Biochemist: The target is an archaeal ArnR1-like winged helix-turn-helix domain-containing protein, possibly just one domain of it: MGEIEKDIARFILRKLVRHRIWMHKHTSIHNLPKCLPDYLKSKKEVRKVIEALLKDGFLLSKPTNYGLEVSLNIEKKKEIEKIIEGNSL

The starting binder is an antibody Fv: VH: QVQLVQSGAEVKKPGASVKVSCKASGYISTNDYINWMRQAPGQGLEWMGWILLNGGYTKYADKFQGRVTFTLDTSISTAYMELSRLRSDDTAVYYCARQSNDDDGLDYWGQGTLVTVSS VL: DVVMTQSPLSLPVTLGQPASISCRSSQSVKDLEDVDDLHWYLQKPGQSPQLLIYKASNRASGVPDRFSGSGSGTDFTLKISRVEAEDVGVYYCMQDTEDPYTFGQGTKLEIK

Backbone model:
Amino acid sequence: MGEIEKDIARFILRKLVRHRIWMHKHTSIHNLPKCLPDYLKSKKEVRKVIEALLKDGFLLSKPTNYGLEVSLNIEKKKEIEKIIEGNSL
Amino acid sequence: QVQLVQSGAEVKKPGASVKVSCKASGYISTNDYINWMRQAPGQGLEWMGWILLNGGYTKYADKFQGRVTFTLDTSISTAYMELSRLRSDDTAVYYCARQSNDDDGLDYWGQGTLVTVSS
Amino acid sequence: DVVMTQSPLSLPVTLGQPASISCRSSQSVKDLEDVDDLHWYLQKPGQSPQLLIYKASNRASGVPDRFSGSGSGTDFTLKISRVEAEDVGVYYCMQDTEDPYTFGQGTKLEIK
């Protein structure tokens, strides 16, 4: 994961942790960019980060009629906390 | 409309470095990319990486990691690609191309810069 | 790395006849929103590549409607309904769904 992707991942995971979006609580993937600083709002890079977080099991997905929703995976809580602190990725 | 104009051809010896410029004119958004590709004589296209115009973030193909550097001079709307420790198999035409934030492919290409590496 | 395989690699065509170029990827080029990140370029002799088709089927600005793209997932096709002399060159498919971005080997279209 490149440097911009690590920065985007950290911001997304911090937002989801702050709003307590774990397991059965979900939010639309379109809400994830809204709190990013402008220099991190690249549409392609945000999408790549969401894909990577899903692939690595940090996020769980729920398809809906209105698009894809995501939640944090509690089984990855310690790893998520390390990423938020900048100790991994 | 966007136009990309590259610096002129270069002849280099093995072990040297080359720095190719890519000057953009026209409308370019802050979340656009400049991608770099190369094409060896008679060969296909090879992606080298990109630089994001806002924040100066870079991505390098693993093959070039440690040898290539992308930079920006925003005051003159110019991107740079520097390739170090040149080898004869680095002889190629080097291209810059714009990728918009809408991700509609590489829609504007520079004219190419021939870099010849020979002893 | 996603391998892009074009066929044929050499395509001699009679003026006015149709042409078809295949591109196959080693894995799906669909993004999270099910969009195919597959693009087609033409490199005319002595020129830079130019974008023809983006996201499998969308013609780039200024591209004649005799060019069309189709396919999904791993199998894609570029078609030219009636080949003209200015269509001579090398056609490349490219994926940008996964790093590194990768091109097909190219298909050289020539007039018989």
């Amino acid at each position: 994961m490149g440097e911009i992707e690590k920065d985007i991942a950290r911001f997304i995971l911090r937002k989801l942790v702050r709003h307590r979006i774990w397991m059965h609580k979900h939010t639309s993937i379109h809400n994830l960019p809204k709190c990013l600083p402008d220099y991190l709002k690249s549409k392609k890079e945000v999408r790549k980060v969401i894909e990577a977080l899903l692939k690595d099991g940090f996020l769980l997905s729920k398809p809906t009629n209105y698009g894809l929703e995501v939640s944090l995976n509690i089984e990855k809580k310690k790893e998520i906390e390390k990423i938020i602190e900048g100790n991994s990725l | 409309q966007v136009q990309l104009v590259q610096s002129g051809a270069e002849v280099k010896k093995p072990g040297a470095s080359v720095k190719v410029s890519c000057k953009a004119s026209g409308y370019i958004s802050t979340n656009d990319y400049i991608n770099w590709m190369r094409q060896a004589p008679g060969q296909g296209l090879e992606w080298m990486g990109w630089i994001l115009l806002n924040g100066g973030y870079t991505k390098y193909a693993d093959k070039f990691q440690g040898r290539v550097t992308f930079t920006l001079d925003t005051s003159i709307s110019t991107a740079y690609m520097e390739l170090s420790r040149l080898r004869s198999d680095d002889t190629a035409v080097y291209y810059c191309a714009r990728q918009s934030n809408d991700d509609d492919g590489l829609d504007y290409w520079g004219q190419g810069t021939l870099v010849t590496v020979s002893s | 790395d996603v391998v892009m395989t074009q066929s044929p690699l050499s395509l001699p065509v009679t003026l006015g006849q149709p042409a078809s170029i295949s591109c196959r990827s080693s894995q799906s080029v669909k993004d999270l929103e099910d969009v195919d990140d597959l693009h087609w370029y033409l490199q005319k002799p002595g020129q830079s590549p130019q974008l023809l088709i983006y996201k499998a089927s969308n013609r780039a600005s200024g591209v004649p409607d005799r060019f069309s793209g189709s396919g999904s997932g791993t199998d894609f096709t570029l078609k030219i309904s009636r080949v003209e002399a200015e269509d001579v060159g090398v056609y490349y498919c490219m994926q940008d769904t996964e790093d590194p971005y990768t091109f097909g080997q190219g298909t050289k279209l020539e007039i018989k």

Where do they meet?

Structural biologist: Mainly along target residues 38 to 51, a loop and helix bearing basic K43, K44, R47 and K48 around acidic E45, with E3, I4 and D7 alongside. Binder residues carry HC or LC for heavy or light chain, unprefixed residues are the target's, and numbering is sequential along each chain. All structures and effects here are a model's predictions, plausible but unverified.

Biochemist: Is HC L52→Y with HC Y57→W neutral for binding?

Structural biologist: No, it's predicted to be very detrimental. In CDR-H2, HC L52 rests against S42, while HC Y57 contacts E3, I4, Y39 and L40 and hydrogen-bonds to D7. The variant has no reliable placement, so contacts can't explain the loss.

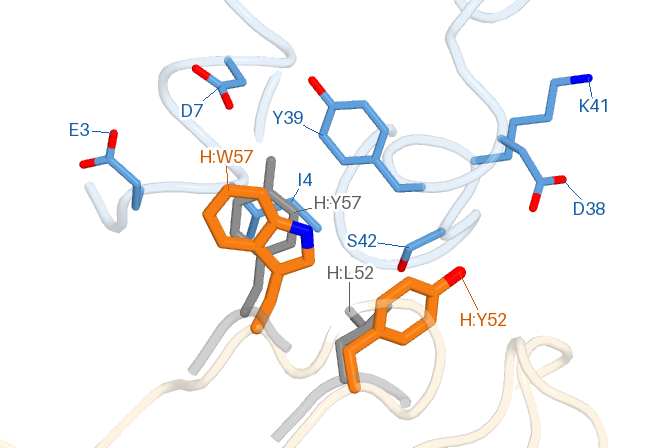
HC Y57→W and HC L52→Y near I4, D7, Y39 and S42, with old side chains gray, new ones orange and target residues blue. Each close-up shows one of several predicted models, with close polar atoms joined by dashes; the text goes by what most predictions agree on, which may be fewer bonds.

Biochemist: True or false: HC S29→F, HC N31→L and HC Y57→R would boost affinity.

Structural biologist: False; predicted affinity falls sharply. The two CDR-H1 positions start with little or no contact, so losing the HC Y57 ring is a suspect, but this trial yields no dependable pose and isolates no mutation.

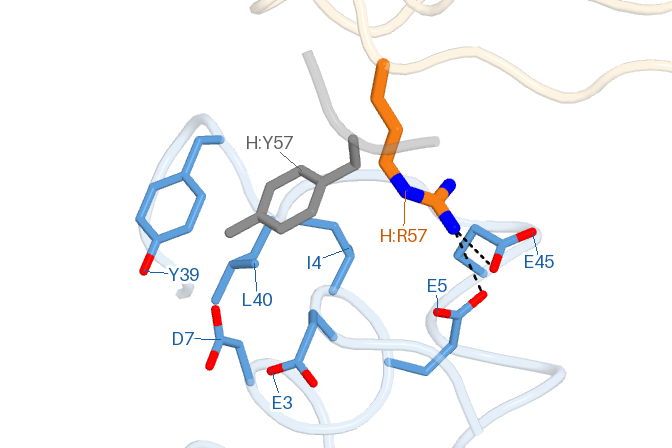
HC Y57→R near E3, I4, D7 and Y39.

Biochemist: Where does HC N54→Y with LC Y101→D stand against the best design so far?

Structural biologist: Far behind, as modelled. Originally HC N54 touches Y39 and LC Y101 lies against K44. Aspartate near lysine sounds attractive, but the new complex is too uncertain to interpret.

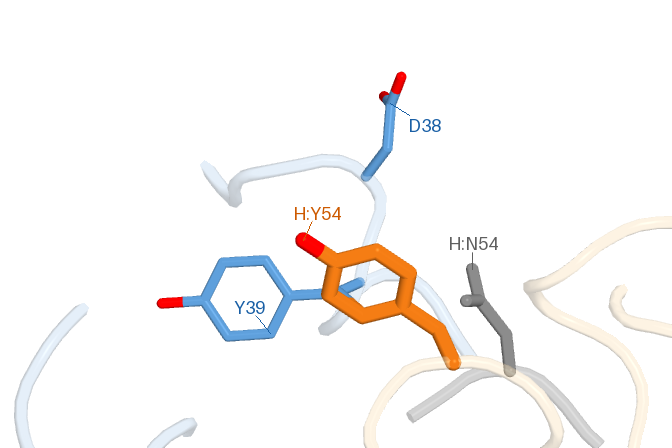
HC N54→Y beside D38 and Y39.

Biochemist: Is combining HC Y33→R, HC L52→V and HC N54→I neutral?

Structural biologist: No, computed binding suffers badly. HC Y33 hydrogen-bonds to S42 and E45, and the other two residues meet S42 and Y39. With all three replaced, no trustworthy pose emerges to reveal the cause.

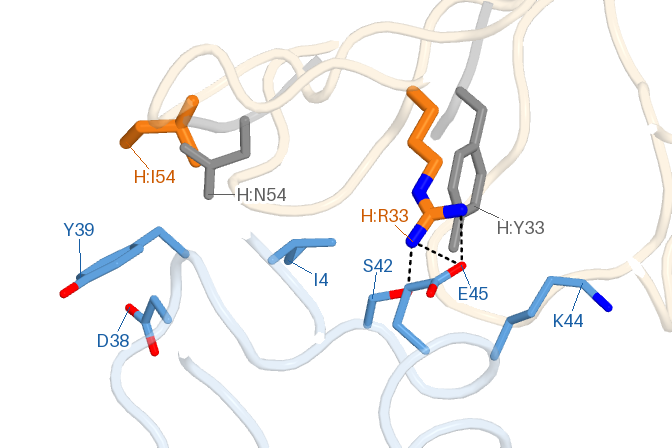
HC Y33→R and HC N54→I near Y39, S42 and E45.

Biochemist: True or false: HC Y33→W, LC D99→E and LC Y101→Q would raise affinity.

Structural biologist: False; expected affinity drops steeply. The mutations remove the HC Y33 hydroxyl, lengthen the acid paired with K48 and take a ring away from K44. Where this variant sits is unclear, as is which change matters.

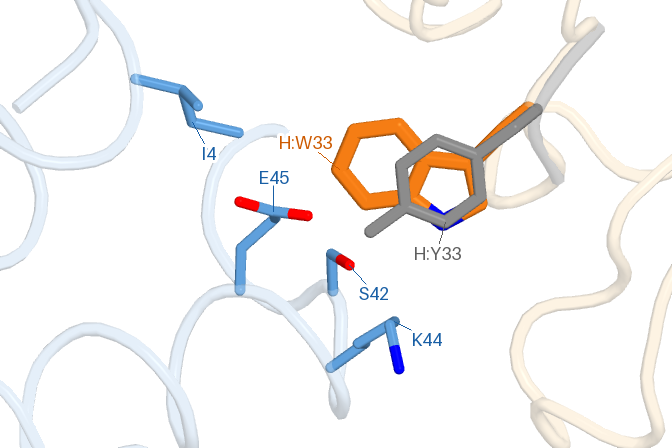
HC Y33→W, laid onto the earlier design's pose, near S42, K44 and E45.

Biochemist: Where does HC Y33→K alone stand?

Structural biologist: Ahead in the predictions, making it the best design so far. Tyrosine's hydrogen bonds to S42 and E45 give way to a lysine that lies against E45 and forms a salt bridge with it. That pairing apparently outweighs those bonds and the lost contact between LC Y101 and K44. Charge may not be everything, since arginine here fares poorly alongside other mutations.

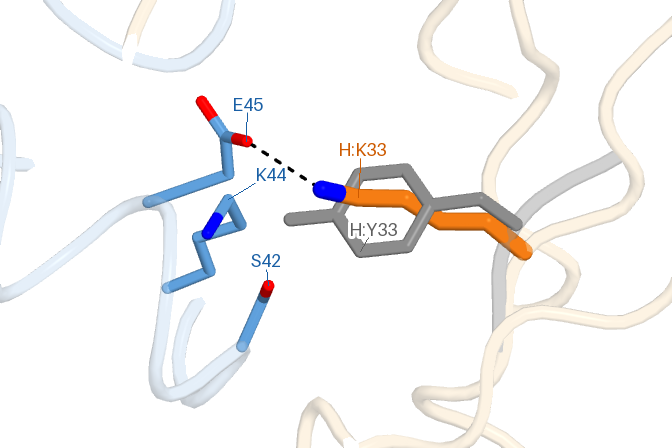
HC Y33→K near S42, K44 and E45.

Biochemist: Is adding HC N101→S and LC D37→W neutral?

Structural biologist: No, it's predicted to be highly detrimental. HC N101 hydrogen-bonds to the K43 backbone, whereas the shorter serine hardly reaches that residue. Tryptophan touches K44 but cannot replace the LC D37 salt bridge. HC D103 also loses its bridges to K44 and R47, and a new one from LC E33 to R47 seems insufficient compensation.

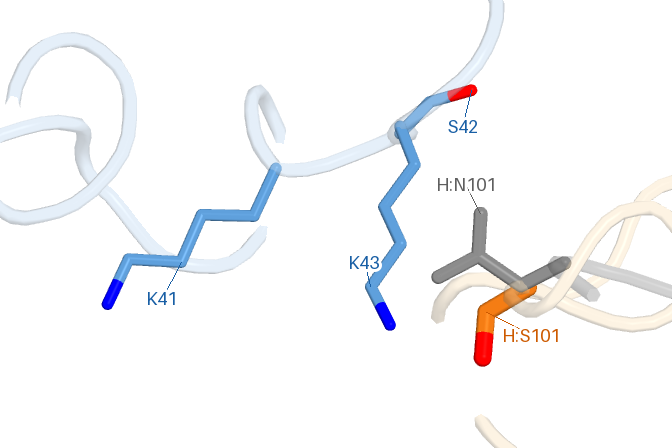
HC N101→S beside K41, S42 and K43.

Biochemist: True or false: LC D31→F would strengthen binding.

Structural biologist: False; modelled binding is much weaker. Phenylalanine lies against R47 and E51 but sacrifices the salt bridge to R47, and neighboring LC L32 loses hold of I50 and E51. The aspartate probably both matches the arginine's charge and helps position CDR-L1.

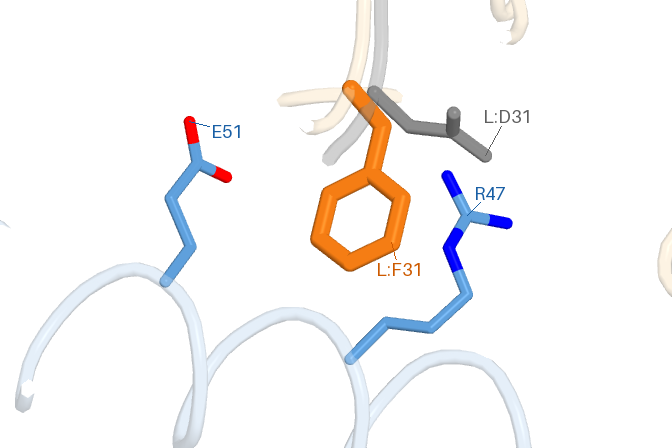
LC D31→F beside R47 and E51.

Biochemist: Where does the trial of HC N54→L, LC D96→E and LC Y101→W stand?

Structural biologist: Behind the best design so far, by prediction. Leucine adds D38 to the existing Y39 contact, glutamate preserves the interactions with K44, and tryptophan meets K44 more fully than tyrosine does. These contacts don't account for the decline.

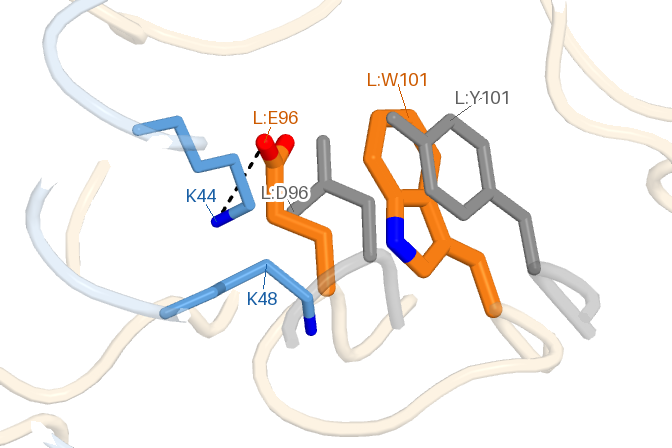
LC D96→E and LC Y101→W near K44 and K48.

Biochemist: Is HC K59→T neutral?

Structural biologist: Yes, roughly neutral in the model, and it isn't kept. Although HC K59 pairs with E5 in the starting design, it now only grazes G2 and E5. Threonine makes no lasting contact, so there seems little to lose.

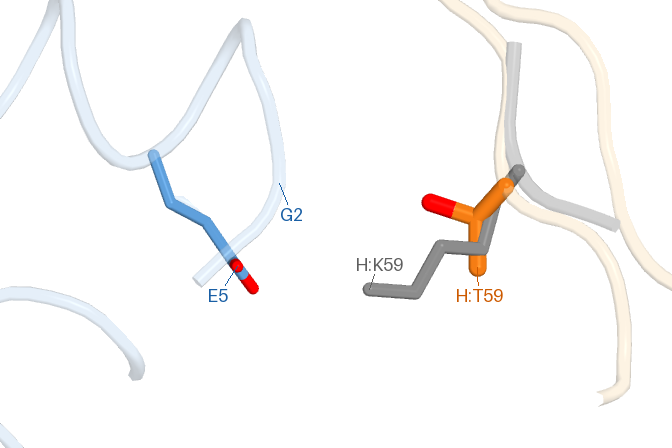
HC K59→T near G2 and E5.

Biochemist: True or false: HC Y57→F with LC D99→S would boost affinity.

Structural biologist: False; predicted affinity stays about level, and neither is retained. Phenylalanine still meets E3, I4 and Y39 but loses L40 and the D7 hydrogen bond. Serine gives up a salt bridge to K48 while removing a negative charge near E5. LC E98 takes over K48, which may compensate.

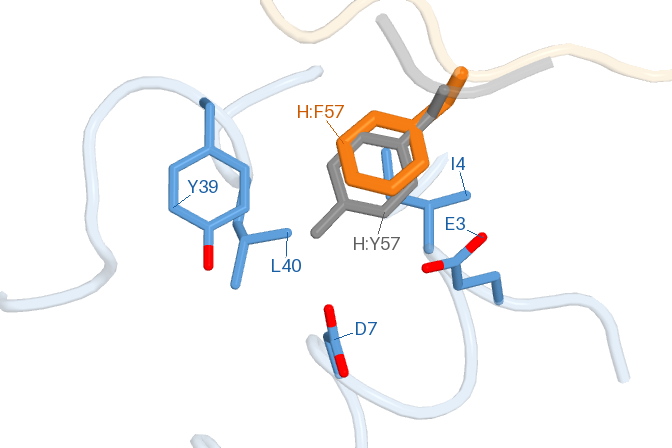
HC Y57→F near I4, D7, Y39 and L40.

Biochemist: Where does HC Y57→N with LC D99→N stand?

Structural biologist: Behind in computed binding. HC N57 retains only I4, and LC N99 merely brushes K48, with no replacement salt bridge. Compared with the previous trial, this suggests that the aromatic ring, an acid at K48, or both matter.

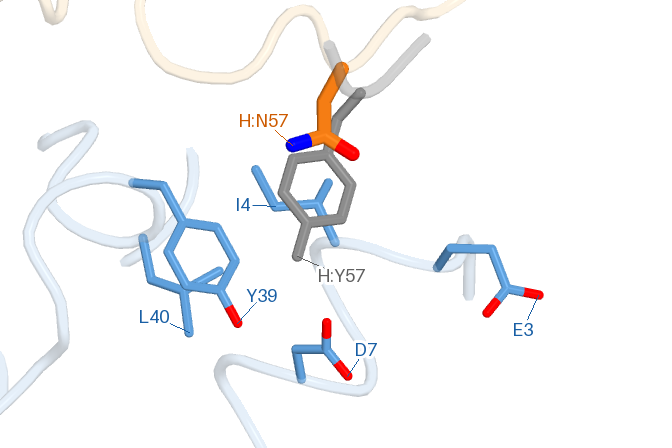
HC Y57→N near E3, I4, D7 and Y39.

Biochemist: Is HC L52→Y with LC L32→I neutral?

Structural biologist: No, it's predicted to be beneficial, and both carry forward. Where HC L52 meets only S42, tyrosine also reaches I4 and Y39 and hydrogen-bonds to the backbone of Y39 and S42. LC I32 keeps R47, I50 and E51 but loses I29, L68 and a hydrogen bond to E51. The tyrosine's reach could explain the gain, though neither mutation is tested alone.

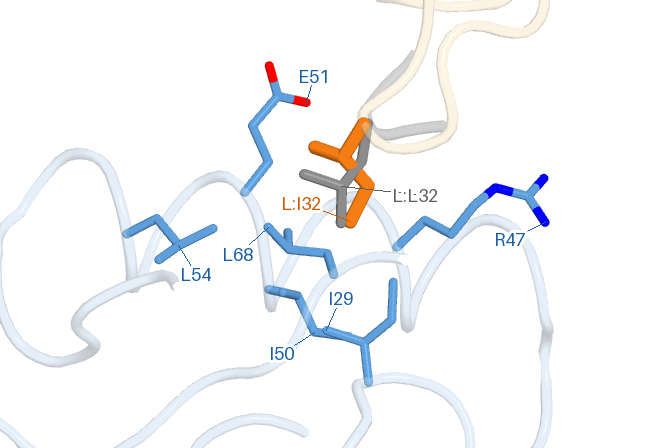
LC L32→I among I29, R47, I50, E51 and L68.

Biochemist: True or false: HC T30→F, HC N54→G and HC D103→L would increase affinity.

Structural biologist: True, predicted affinity rises, and all three are kept. HC F30 lies against Y39, where threonine makes no stable contact, while glycine largely withdraws from Y39, perhaps making room. HC D103 is already disengaged, as is its replacement, but neighboring HC D104 gains a salt bridge to K44. The credit can't be divided.

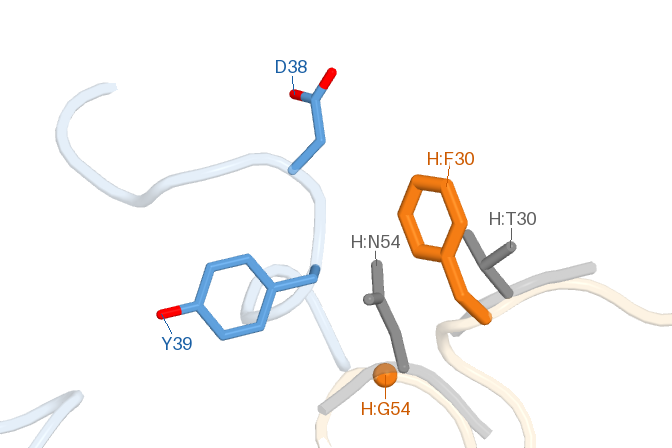
HC N54→G and HC T30→F beside D38 and Y39.

Biochemist: Where do HC N31→T, HC W50→Y and LC E33→L leave the design?

Structural biologist: Far behind the best design so far, as modelled. HC N31 now hydrogen-bonds to the backbone of D38, K41 and S42, while threonine only touches K41. The smaller HC Y50 scarcely reaches E45, and LC L33 loses the R47 contact and a hydrogen bond to H30. The HC D104 bridge also goes. Any of these losses could contribute.

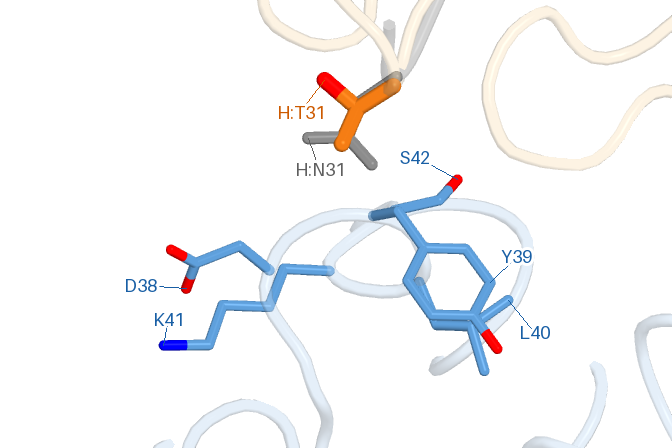
HC N31→T beside D38, K41 and S42.

Biochemist: Which design is best overall?

Structural biologist: The one carrying HC T30→F, HC Y33→K, HC L52→Y, HC N54→G, HC D103→L and LC L32→I, predicted to bind far better than the start, with a confidently modelled interface: VH: QVQLVQSGAEVKKPGASVKVSCKASGYISFNDKINWMRQAPGQGLEWMGWIYLGGGYTKYADKFQGRVTFTLDTSISTAYMELSRLRSDDTAVYYCARQSNDLDGLDYWGQGTLVTVSS VL: DVVMTQSPLSLPVTLGQPASISCRSSQSVKDIEDVDDLHWYLQKPGQSPQLLIYKASNRASGVPDRFSGSGSGTDFTLKISRVEAEDVGVYYCMQDTEDPYTFGQGTKLEIK

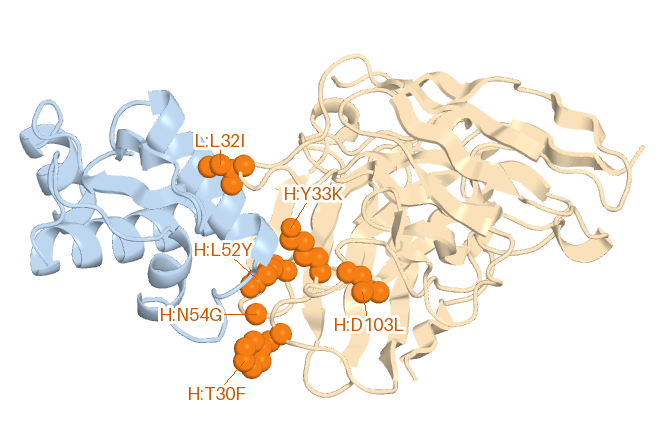
The final complex, with the target pale blue, the binder pale orange and side chains that differ from the start as orange spheres.

Biochemist: What does this target want from a binder?

Structural biologist: The predictions favor matching the helix's charges: HC D102 at K43; HC D104, LC D37 and LC D96 at K44; LC D31 at R47; an acid at K48; and HC K33 at E45. They favor aromatics at HC 30, 52 and 57 around I4 and Y39, tryptophan at HC 50, and an aliphatic side chain at LC 32 against I50. Asparagines at HC 31 and 101 supply hydrogen bonds to the target's backbone, and HC 54 can be small.

They disfavor trading a paired acid for a bulky ring, most clearly at LC 31, or giving up those backbone hydrogen bonds. Most of these preferences are inferred from contacts and combined mutations; those for HC K33 and LC D31 rest on single changes.